Researcher: The target is a bacterial 3-dehydroquinate dehydratase: MAKRILMVNGPNLNLLGTREPGIYGARRLDWIVAQVREQARVLGYELDAFQSNGEGDLVTRIGSSAGRYAGIVLNPAAYTHTSIALRDAIKAVGVPCVEVHLSNIHAREPFRQQSMTAGACIGIVGGFGWRSYVLALEGLVGWIESDAKPAKAPAGRRKPGRKAAPRVRKERT

The starting minibinder is: SELEELVAESFGKLLDRAMDLDEILIYKGLKKLAEKLQEILEEIAKDAEKDYKTEEEFEKVLEKYEELVEEIKEEEESQ

Here is the predicted structure of the unmutated complex.
Amino acid sequence: MAKRILMVNGPNLNLLGTREPGIYGARRLDWIVAQVREQARVLGYELDAFQSNGEGDLVTRIGSSAGRYAGIVLNPAAYTHTSIALRDAIKAVGVPCVEVHLSNIHAREPFRQQSMTAGACIGIVGGFGWRSYVLALEGLVGWIESDAKPAKAPAGRRKPGRKAAPRVRKERT
Amino acid sequence: SELEELVAESFGKLLDRAMDLDEILIYKGLKKLAEKLQEILEEIAKDAEKDYKTEEEFEKVLEKYEELVEEIKEEEESQ
Repeated sequence: MAKRILMVNGPNLNLLGTREPGIYGARRLDWIVAQVREQARVLGYELDAFQSNGEGDLVTRIGSSAGRYAGIVLNPAAYTHTSIALRDAIKAVGVPCVEVHLSNIHAREPFRQQSMTAGACIGIVGGFGWRSYVLALEGLVGWIESDAKPAKAPAGRRKPGRKAAPRVRKERT
Repeated sequence: SELEELVAESFGKLLDRAMDLDEILIYKGLKKLAEKLQEILEEIAKDAEKDYKTEEEFEKVLEKYEELVEEIKEEEESQ
């Protein structure tokens, strides 16, 4: 089983953190990717990240993930509400996918409250800002590993110790 | 300066408005208009990242944005 996670981000997420000059403004996408990559590494996974504004690009990247990735963390952004193509790609590829949102989409305008893609995903996490991605990764890996246990192999634990206290990185300025 | 801070805030607010509009255009299936707005979004974001900004830079980008808003209104009326 591959030990890689694909993080897929839809339209305009590459512009996160470029808008407000305040000291507690939004985090940039590359900073968020770094936080998710670090947590994935702690969990024993490598992370590839991909962002596009194009629906076709997102569909193609998801559709080509079989055999390469153990799971997908997907923020479809605006395509959340419209993309049957993304939904179908997630279903067809058969790679476990968690849908993620920075905001709680159910607290927004009515057209934003429905997700065309969530039904193809194993779960959804939203409303916690950038931390939604970390939580989605945690949920995804937990789901993968509960289903991936060897039926007969004795579990030689790779490492009995544990790391120092878990760290959720504070937002940096 | 205080003026530079106000201009930077104006770029940030314009970026937020433009990002929200782009999501609406995508939802409505207005792909060509969404692509045009995405070009303006990148210009706004580049200018919003500058340490130094001028009122002239803001007004120039604002004019492009407002022209596109008018094009969007015309498209909606024709549908």

Modeller: All structures and binding changes here are computed predictions, not experimental observations.

Researcher: What happens with aspartate in place of the binder's Glu23 and leucine in place of Ile24?

Modeller: In the first helix, Glu23 rests against the target's Ala78 and forms salt bridges with its Arg108 and Arg112, while Ile24 meets its Phe111. The mutant ranks better and becomes the baseline. Asp23 keeps Ala78 and Arg112 but lets go of Arg108, and Leu24 stays on Phe111. The shorter acid may fit more comfortably, though either edit could be responsible.

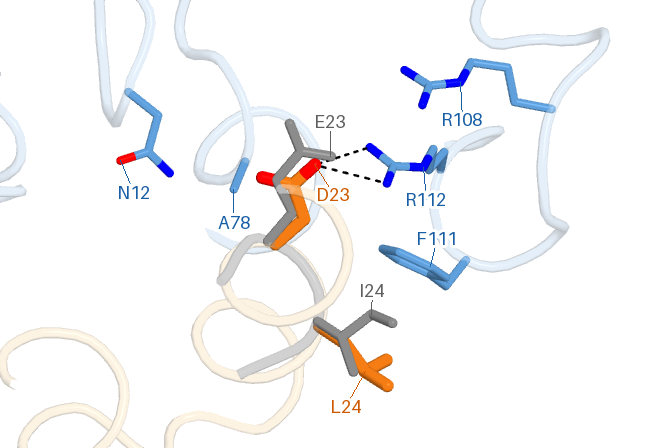
The Glu23Asp and Ile24Leu edits, old side chains in gray and new in orange, with target Ala78, Arg108, Phe111 and Arg112 in blue. Throughout, dashed lines are the polar contacts of just the one model drawn; only those that persist from model to model count as bonds in the text.

Researcher: And histidine in place of Tyr27, with serine in place of Ala45?

Modeller: Tyr27 lies against the target's His81, Thr82 and Phe111; Ala45, in the binder's second helix, grazes the target's Leu15 and Thr18. This pair ranks far worse. His27 loses His81, and Ser45 only brushes Leu15. The smaller, more polar ring probably covers that helical patch less well.

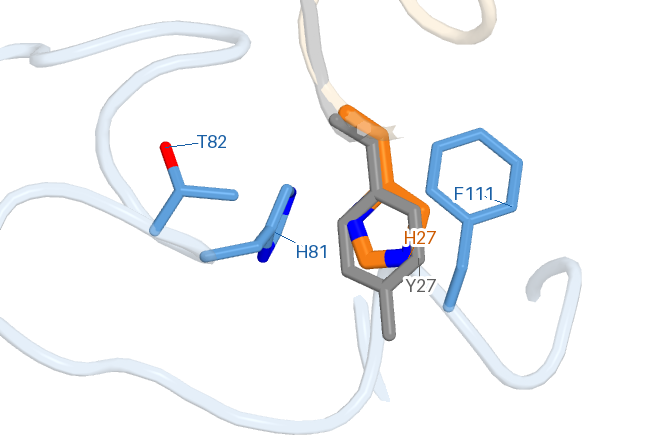
Tyr27His beside target His81, Thr82 and Phe111.

Researcher: What about methionine in place of Ile26 and aspartate in place of Glu49?

Modeller: Ile26 nestles against the target's Pro11, Ala78 and Tyr79; Glu49 touches its Thr18 and pairs with its Arg28. The ranking is essentially unchanged, so the baseline stays. Met26 keeps the same partners, and Asp49 retains the salt bridge without Thr18, although binder Tyr27 and Gln38 lose target Thr82 and Asn53, respectively. Flexible, hydrophobic methionine seems an adequate substitute.

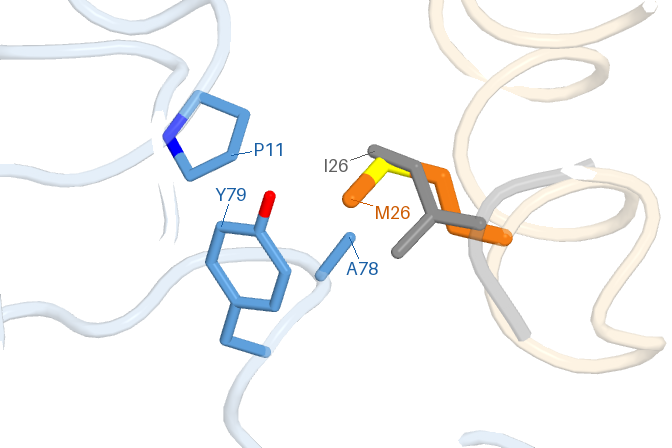
Ile26Met with target Pro11, Ala78 and Tyr79.

Researcher: Suppose we put isoleucine in place of the binder's Leu15 and glutamate in place of Asp23?

Modeller: Leu15 contacts the target's Thr18, and Asp23 its Ala78 and Arg112. Predicted affinity falls sharply. Ile15 adds target Arg19, and Glu23 keeps the salt bridge but no longer lies snugly against Arg112. The binder moves, losing target Pro11 and Asn53. The longer acid may crowd the site, though isoleucine could contribute.

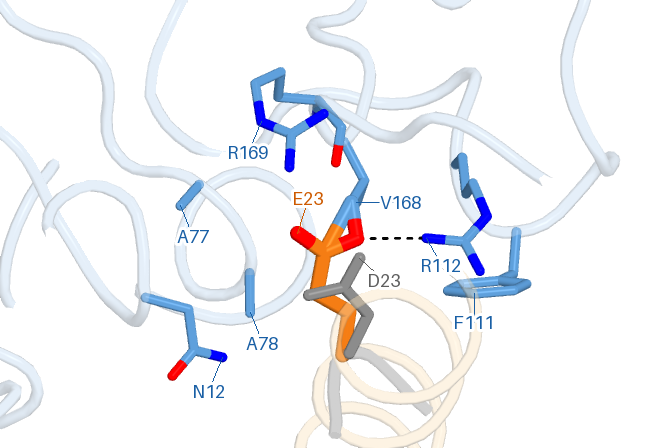
Asp23Glu near target Asn12, Ala78, Phe111 and Arg112.

Researcher: How about aspartate in place of Met19 and asparagine in place of Asp22?

Modeller: Both face the target's loop residue Asn12, Met19 leaning on it and Asp22 hydrogen-bonding to it. The mutant comes out behind in the prediction. Both new residues hydrogen-bond to Asn12, but that may not repay losing a nonpolar contact at 19 or the charge at 22.

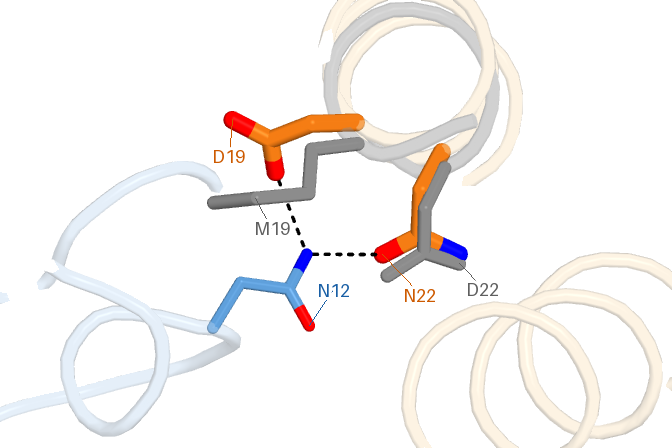
Met19Asp and Asp22Asn around target Asn12.

Researcher: And glutamate in place of Asp16, with valine in place of Met19?

Modeller: Asp16 forms a salt bridge with the target's Arg19, and Met19 sits against its Asn12. This mutant outperforms the baseline in silico and replaces it. The binder resettles, with Val19 touching both Asn12 and Leu16 of the target, while Glu16 finds no lasting partner. A compact hydrophobic side chain plausibly suits this spot, but the edits aren't separated.

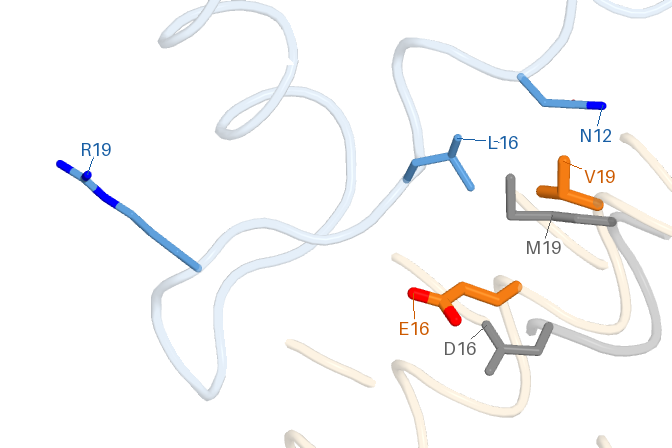
Met19Val and Asp16Glu with target Asn12, Leu16 and Arg19.

Researcher: What does methionine in place of Val19 do alongside glutamate in place of Asp23?

Modeller: Val19 contacts the target's Asn12 and Leu16, and Asp23 its Ala78 and Arg112. The result ranks much worse. Met19 loses Leu16, Glu23 keeps its partners, and the binder shifts, bringing its Lys53 near the target's similarly charged Arg19. Both edits undo earlier shortenings, suggesting that extra length is unwelcome at one or both positions.

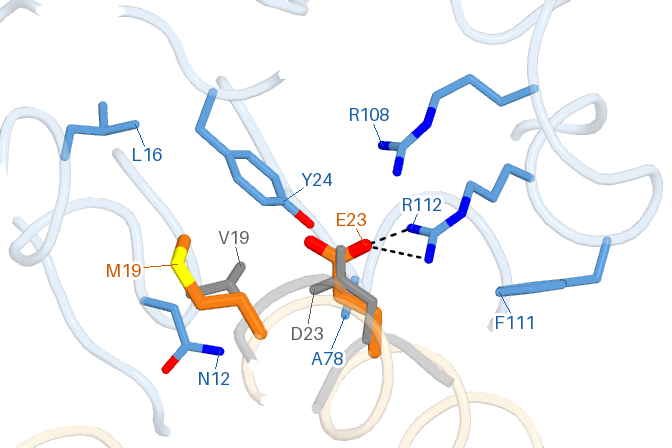
Asp23Glu and Val19Met among target Asn12, Leu16, Ala78 and Arg112.

Researcher: What of serine in place of Asp22 and proline in place of Ile26?

Modeller: Asp22 hydrogen-bonds to the target's Asn12, and Ile26 covers its Pro11, Ala78 and Tyr79. Predicted affinity falls steeply. Ser22 preserves the hydrogen bond, but Pro26 makes no persistent contact and the binder is displaced. Proline lacks the backbone hydrogen that a helix needs, so it probably distorts the helix as well as vacating the patch.

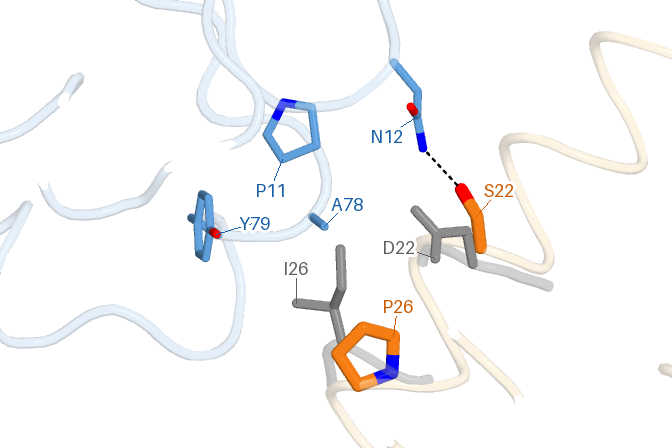
Ile26Pro and Asp22Ser with target Pro11, Asn12, Ala78 and Tyr79.

Researcher: And alanine in place of Asp23, with glutamine in place of Glu42?

Modeller: Asp23 touches the target's Ala78 and pairs with its Arg112; Glu42 skims its Leu15. The mutant comes out far behind in the prediction. Ala23 keeps only Ala78, and although Gln42 hydrogen-bonds to target Asn14, the repositioned binder loses target Pro11, Leu16 and His81. The missing salt bridge likely helped hold the first helix in position.

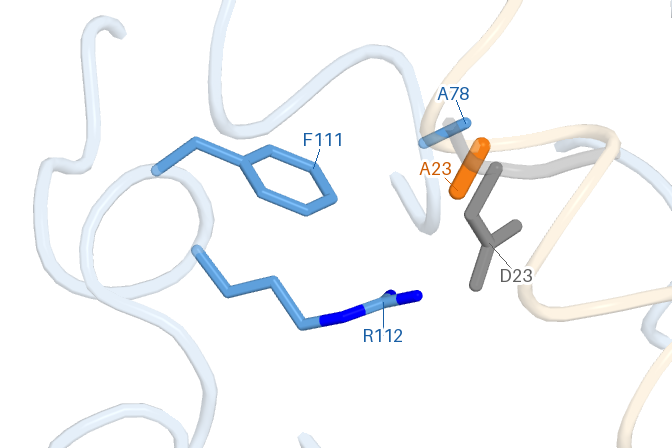
Asp23Ala beside target Ala78, Phe111 and Arg112.

Researcher: How does arginine in place of Gln38 fare with methionine in place of Leu41?

Modeller: In the second helix, Gln38 rests on the target's Asn53, and Leu41 lightly contacts its Asn12 and Leu15. Together the edits rank far worse. Arg38 hydrogen-bonds to the backbone of Asn53 and Met41 remains peripheral, but the binder moves and its Ile26 loses target Pro11. Accommodating the long arginine may disturb the neighboring fit.

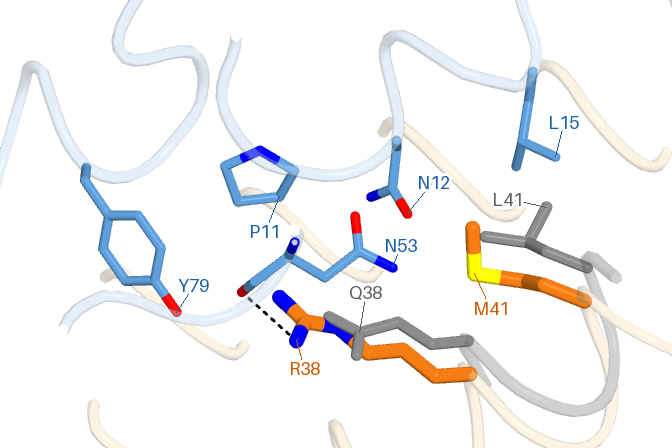
Gln38Arg and Leu41Met near target Pro11, Asn12, Leu15 and Asn53.

Researcher: What about tryptophan in place of Glu9 and asparagine in place of Gly12?

Modeller: Early in the first helix, Glu9 just reaches the target's Tyr24, and Gly12 has no consistent partner. The mutant underperforms badly in silico. Its placement is too uncertain to assign new contacts. Added bulk may obstruct the approach, but the old contacts don't explain the result.

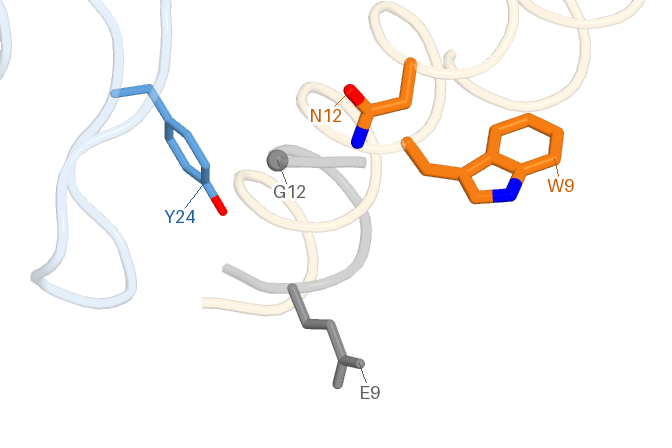
Gly12Asn and Glu9Trp, overlaid on the earlier design's pose, with target Tyr24.

Researcher: And isoleucine in place of Val19, with tryptophan in place of Ile26?

Modeller: Val19 meets the target's Asn12 and Leu16, and Ile26 its Pro11, Ala78 and Tyr79. There is a large fall in predicted affinity. Ile19 keeps both partners, whereas Trp26 finds no stable contact and the binder changes position. Tryptophan is probably too bulky for a site that accepts isoleucine or methionine.

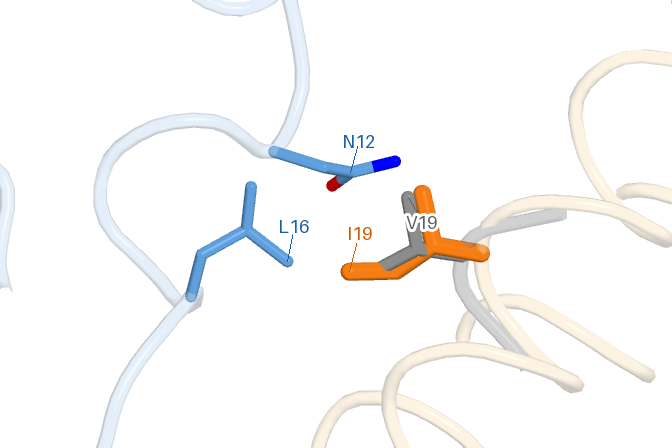
Val19Ile against target Asn12 and Leu16.

Researcher: Suppose we use glutamine in place of Asp23 and leucine in place of Ile26?

Modeller: Asp23 engages the target's Ala78 and Arg112, and Ile26 its Pro11, Ala78 and Tyr79. This combination ranks much worse, and no reliable binding arrangement emerges. Neutral glutamine cannot form the salt bridge, and leucine branches differently from isoleucine, so either could be the cause.

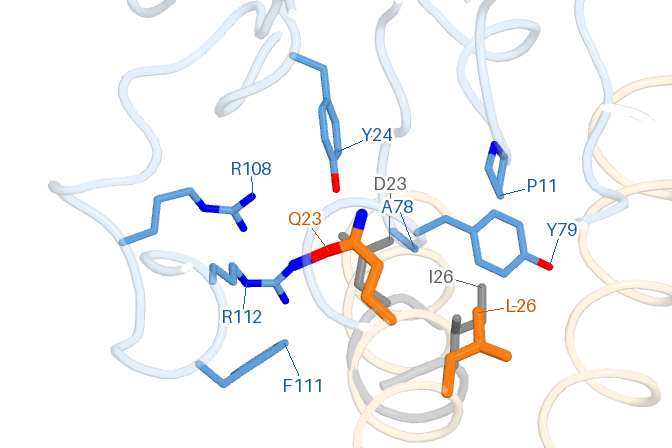
Asp23Gln and Ile26Leu with target Pro11, Ala78, Tyr79 and Arg112.

Researcher: What happens with methionine in place of Leu41 and leucine in place of Glu49?

Modeller: Leu41 brushes the target's Asn12 and Leu15, while Glu49 has no regular partner in this baseline. Predicted affinity holds about level, and the baseline is retained. As the binder adjusts, Met41 settles against target Leu15, Val19 loses target Leu16, and Leu49 stays unengaged. Methionine appears tolerable here, which points toward Arg38 as the problem in the earlier pairing.

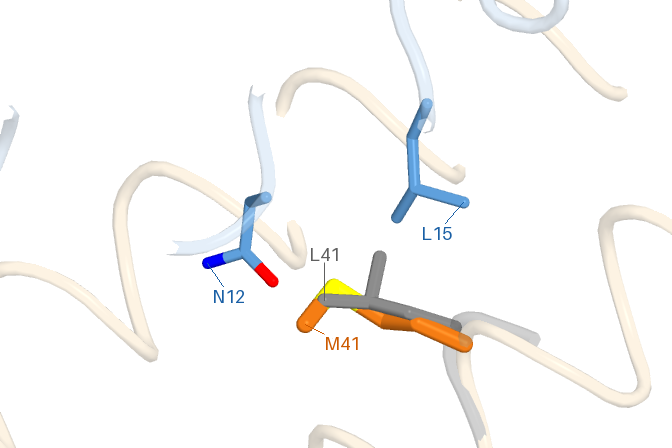
Leu41Met near target Asn12 and Leu15.

Researcher: And isoleucine in place of both Val19 and Asp22?

Modeller: Val19 lies against the target's Asn12 and Leu16, and Asp22 hydrogen-bonds to Asn12. The mutant falls far behind in the prediction. Ile19 retains its contacts, but Ile22 only grazes Asn12, and the binder shifts. Losing the hydrogen bond is a likely cause, though Ile19 isn't cleared, since both mutants carrying it rank poorly.

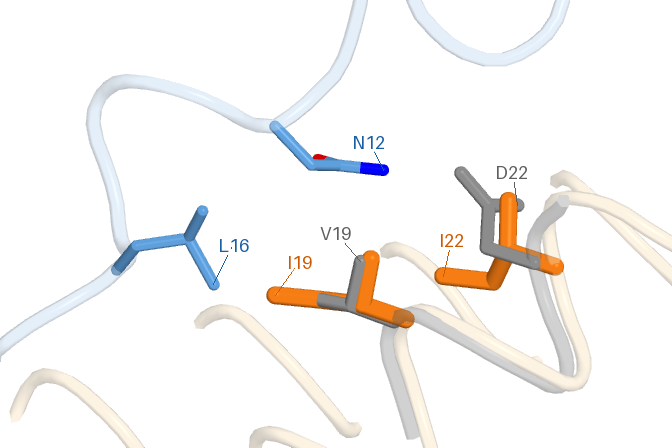
Val19Ile and Asp22Ile with target Asn12 and Leu16.

Researcher: How about alanine in place of Leu41 and tyrosine in place of Glu49?

Modeller: Leu41 sits at the fringe of the target's Asn12 and Leu15, and Glu49 lacks a dependable contact. Predicted affinity rises, making this the baseline. Tyr49 lies along the target's Thr18 and Arg19 and hydrogen-bonds to the Arg19 backbone and to Arg28. Ala41 just skims target Leu15, and in the adjusted arrangement Val19 loses target Leu16. A ring with a hydroxyl seems to offer this loop more than glutamate, aspartate or leucine does, although the smaller Ala41 may also help.

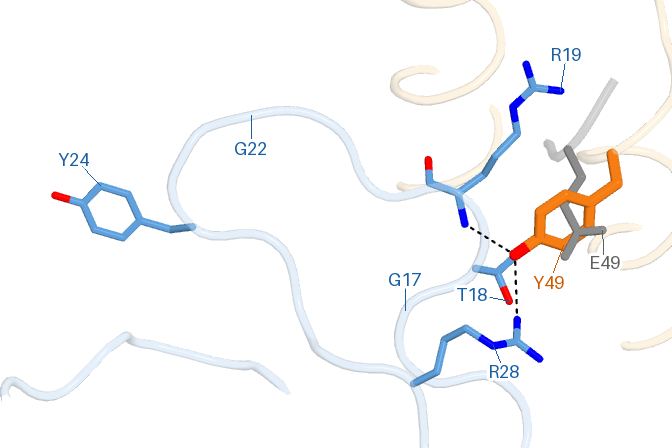
Glu49Tyr beside target Thr18, Arg19 and Arg28.

Researcher: Which design is best overall?

Modeller: That one, which ranks far better than the start and has a confidently predicted interface. It carries Glu16, Val19, Asp23, Leu24, Ala41 and Tyr49: SELEELVAESFGKLLERAVDLDDLLIYKGLKKLAEKLQEIAEEIAKDAYKDYKTEEEFEKVLEKYEELVEEIKEEEESQ

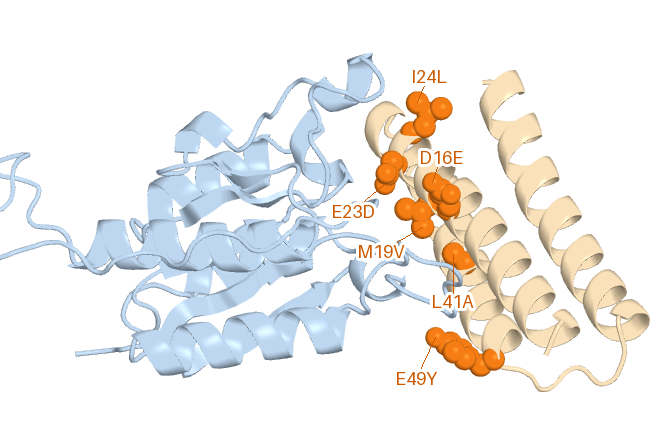
The final complex, with the target pale blue, the binder pale orange and side chains that differ from the start as orange spheres.

Researcher: So what does this target want from a binder?

Modeller: The predictions favor a first helix that combines acids with closely fitted hydrophobic groups, though the paired edits leave individual contributions uncertain. A short acid at binder position 23 pairs with target Arg112, and Asp20 adds salt bridges to the target's Arg108, Arg112 and Arg172. Isoleucine or methionine at 26 suits the target's Pro11, Ala78 and Tyr79, while Leu24 and Tyr27 cover its Phe111, with Tyr27 also reaching its His81 and Thr82. Beside target Asn12, the preference is for compact valine at 19 and hydrogen-bonding aspartate at 22.

On the second helix, the predictions favor glutamine at 38 against target Asn53 and tyrosine at 49 against the target's Thr18, Arg19 and Arg28, while position 41 can be small. They argue against lengthening or neutralizing Asp23, proline or tryptophan at 26, histidine at 27, a nonpolar residue at 22, arginine at 38, and added bulk at 9 and 12 together.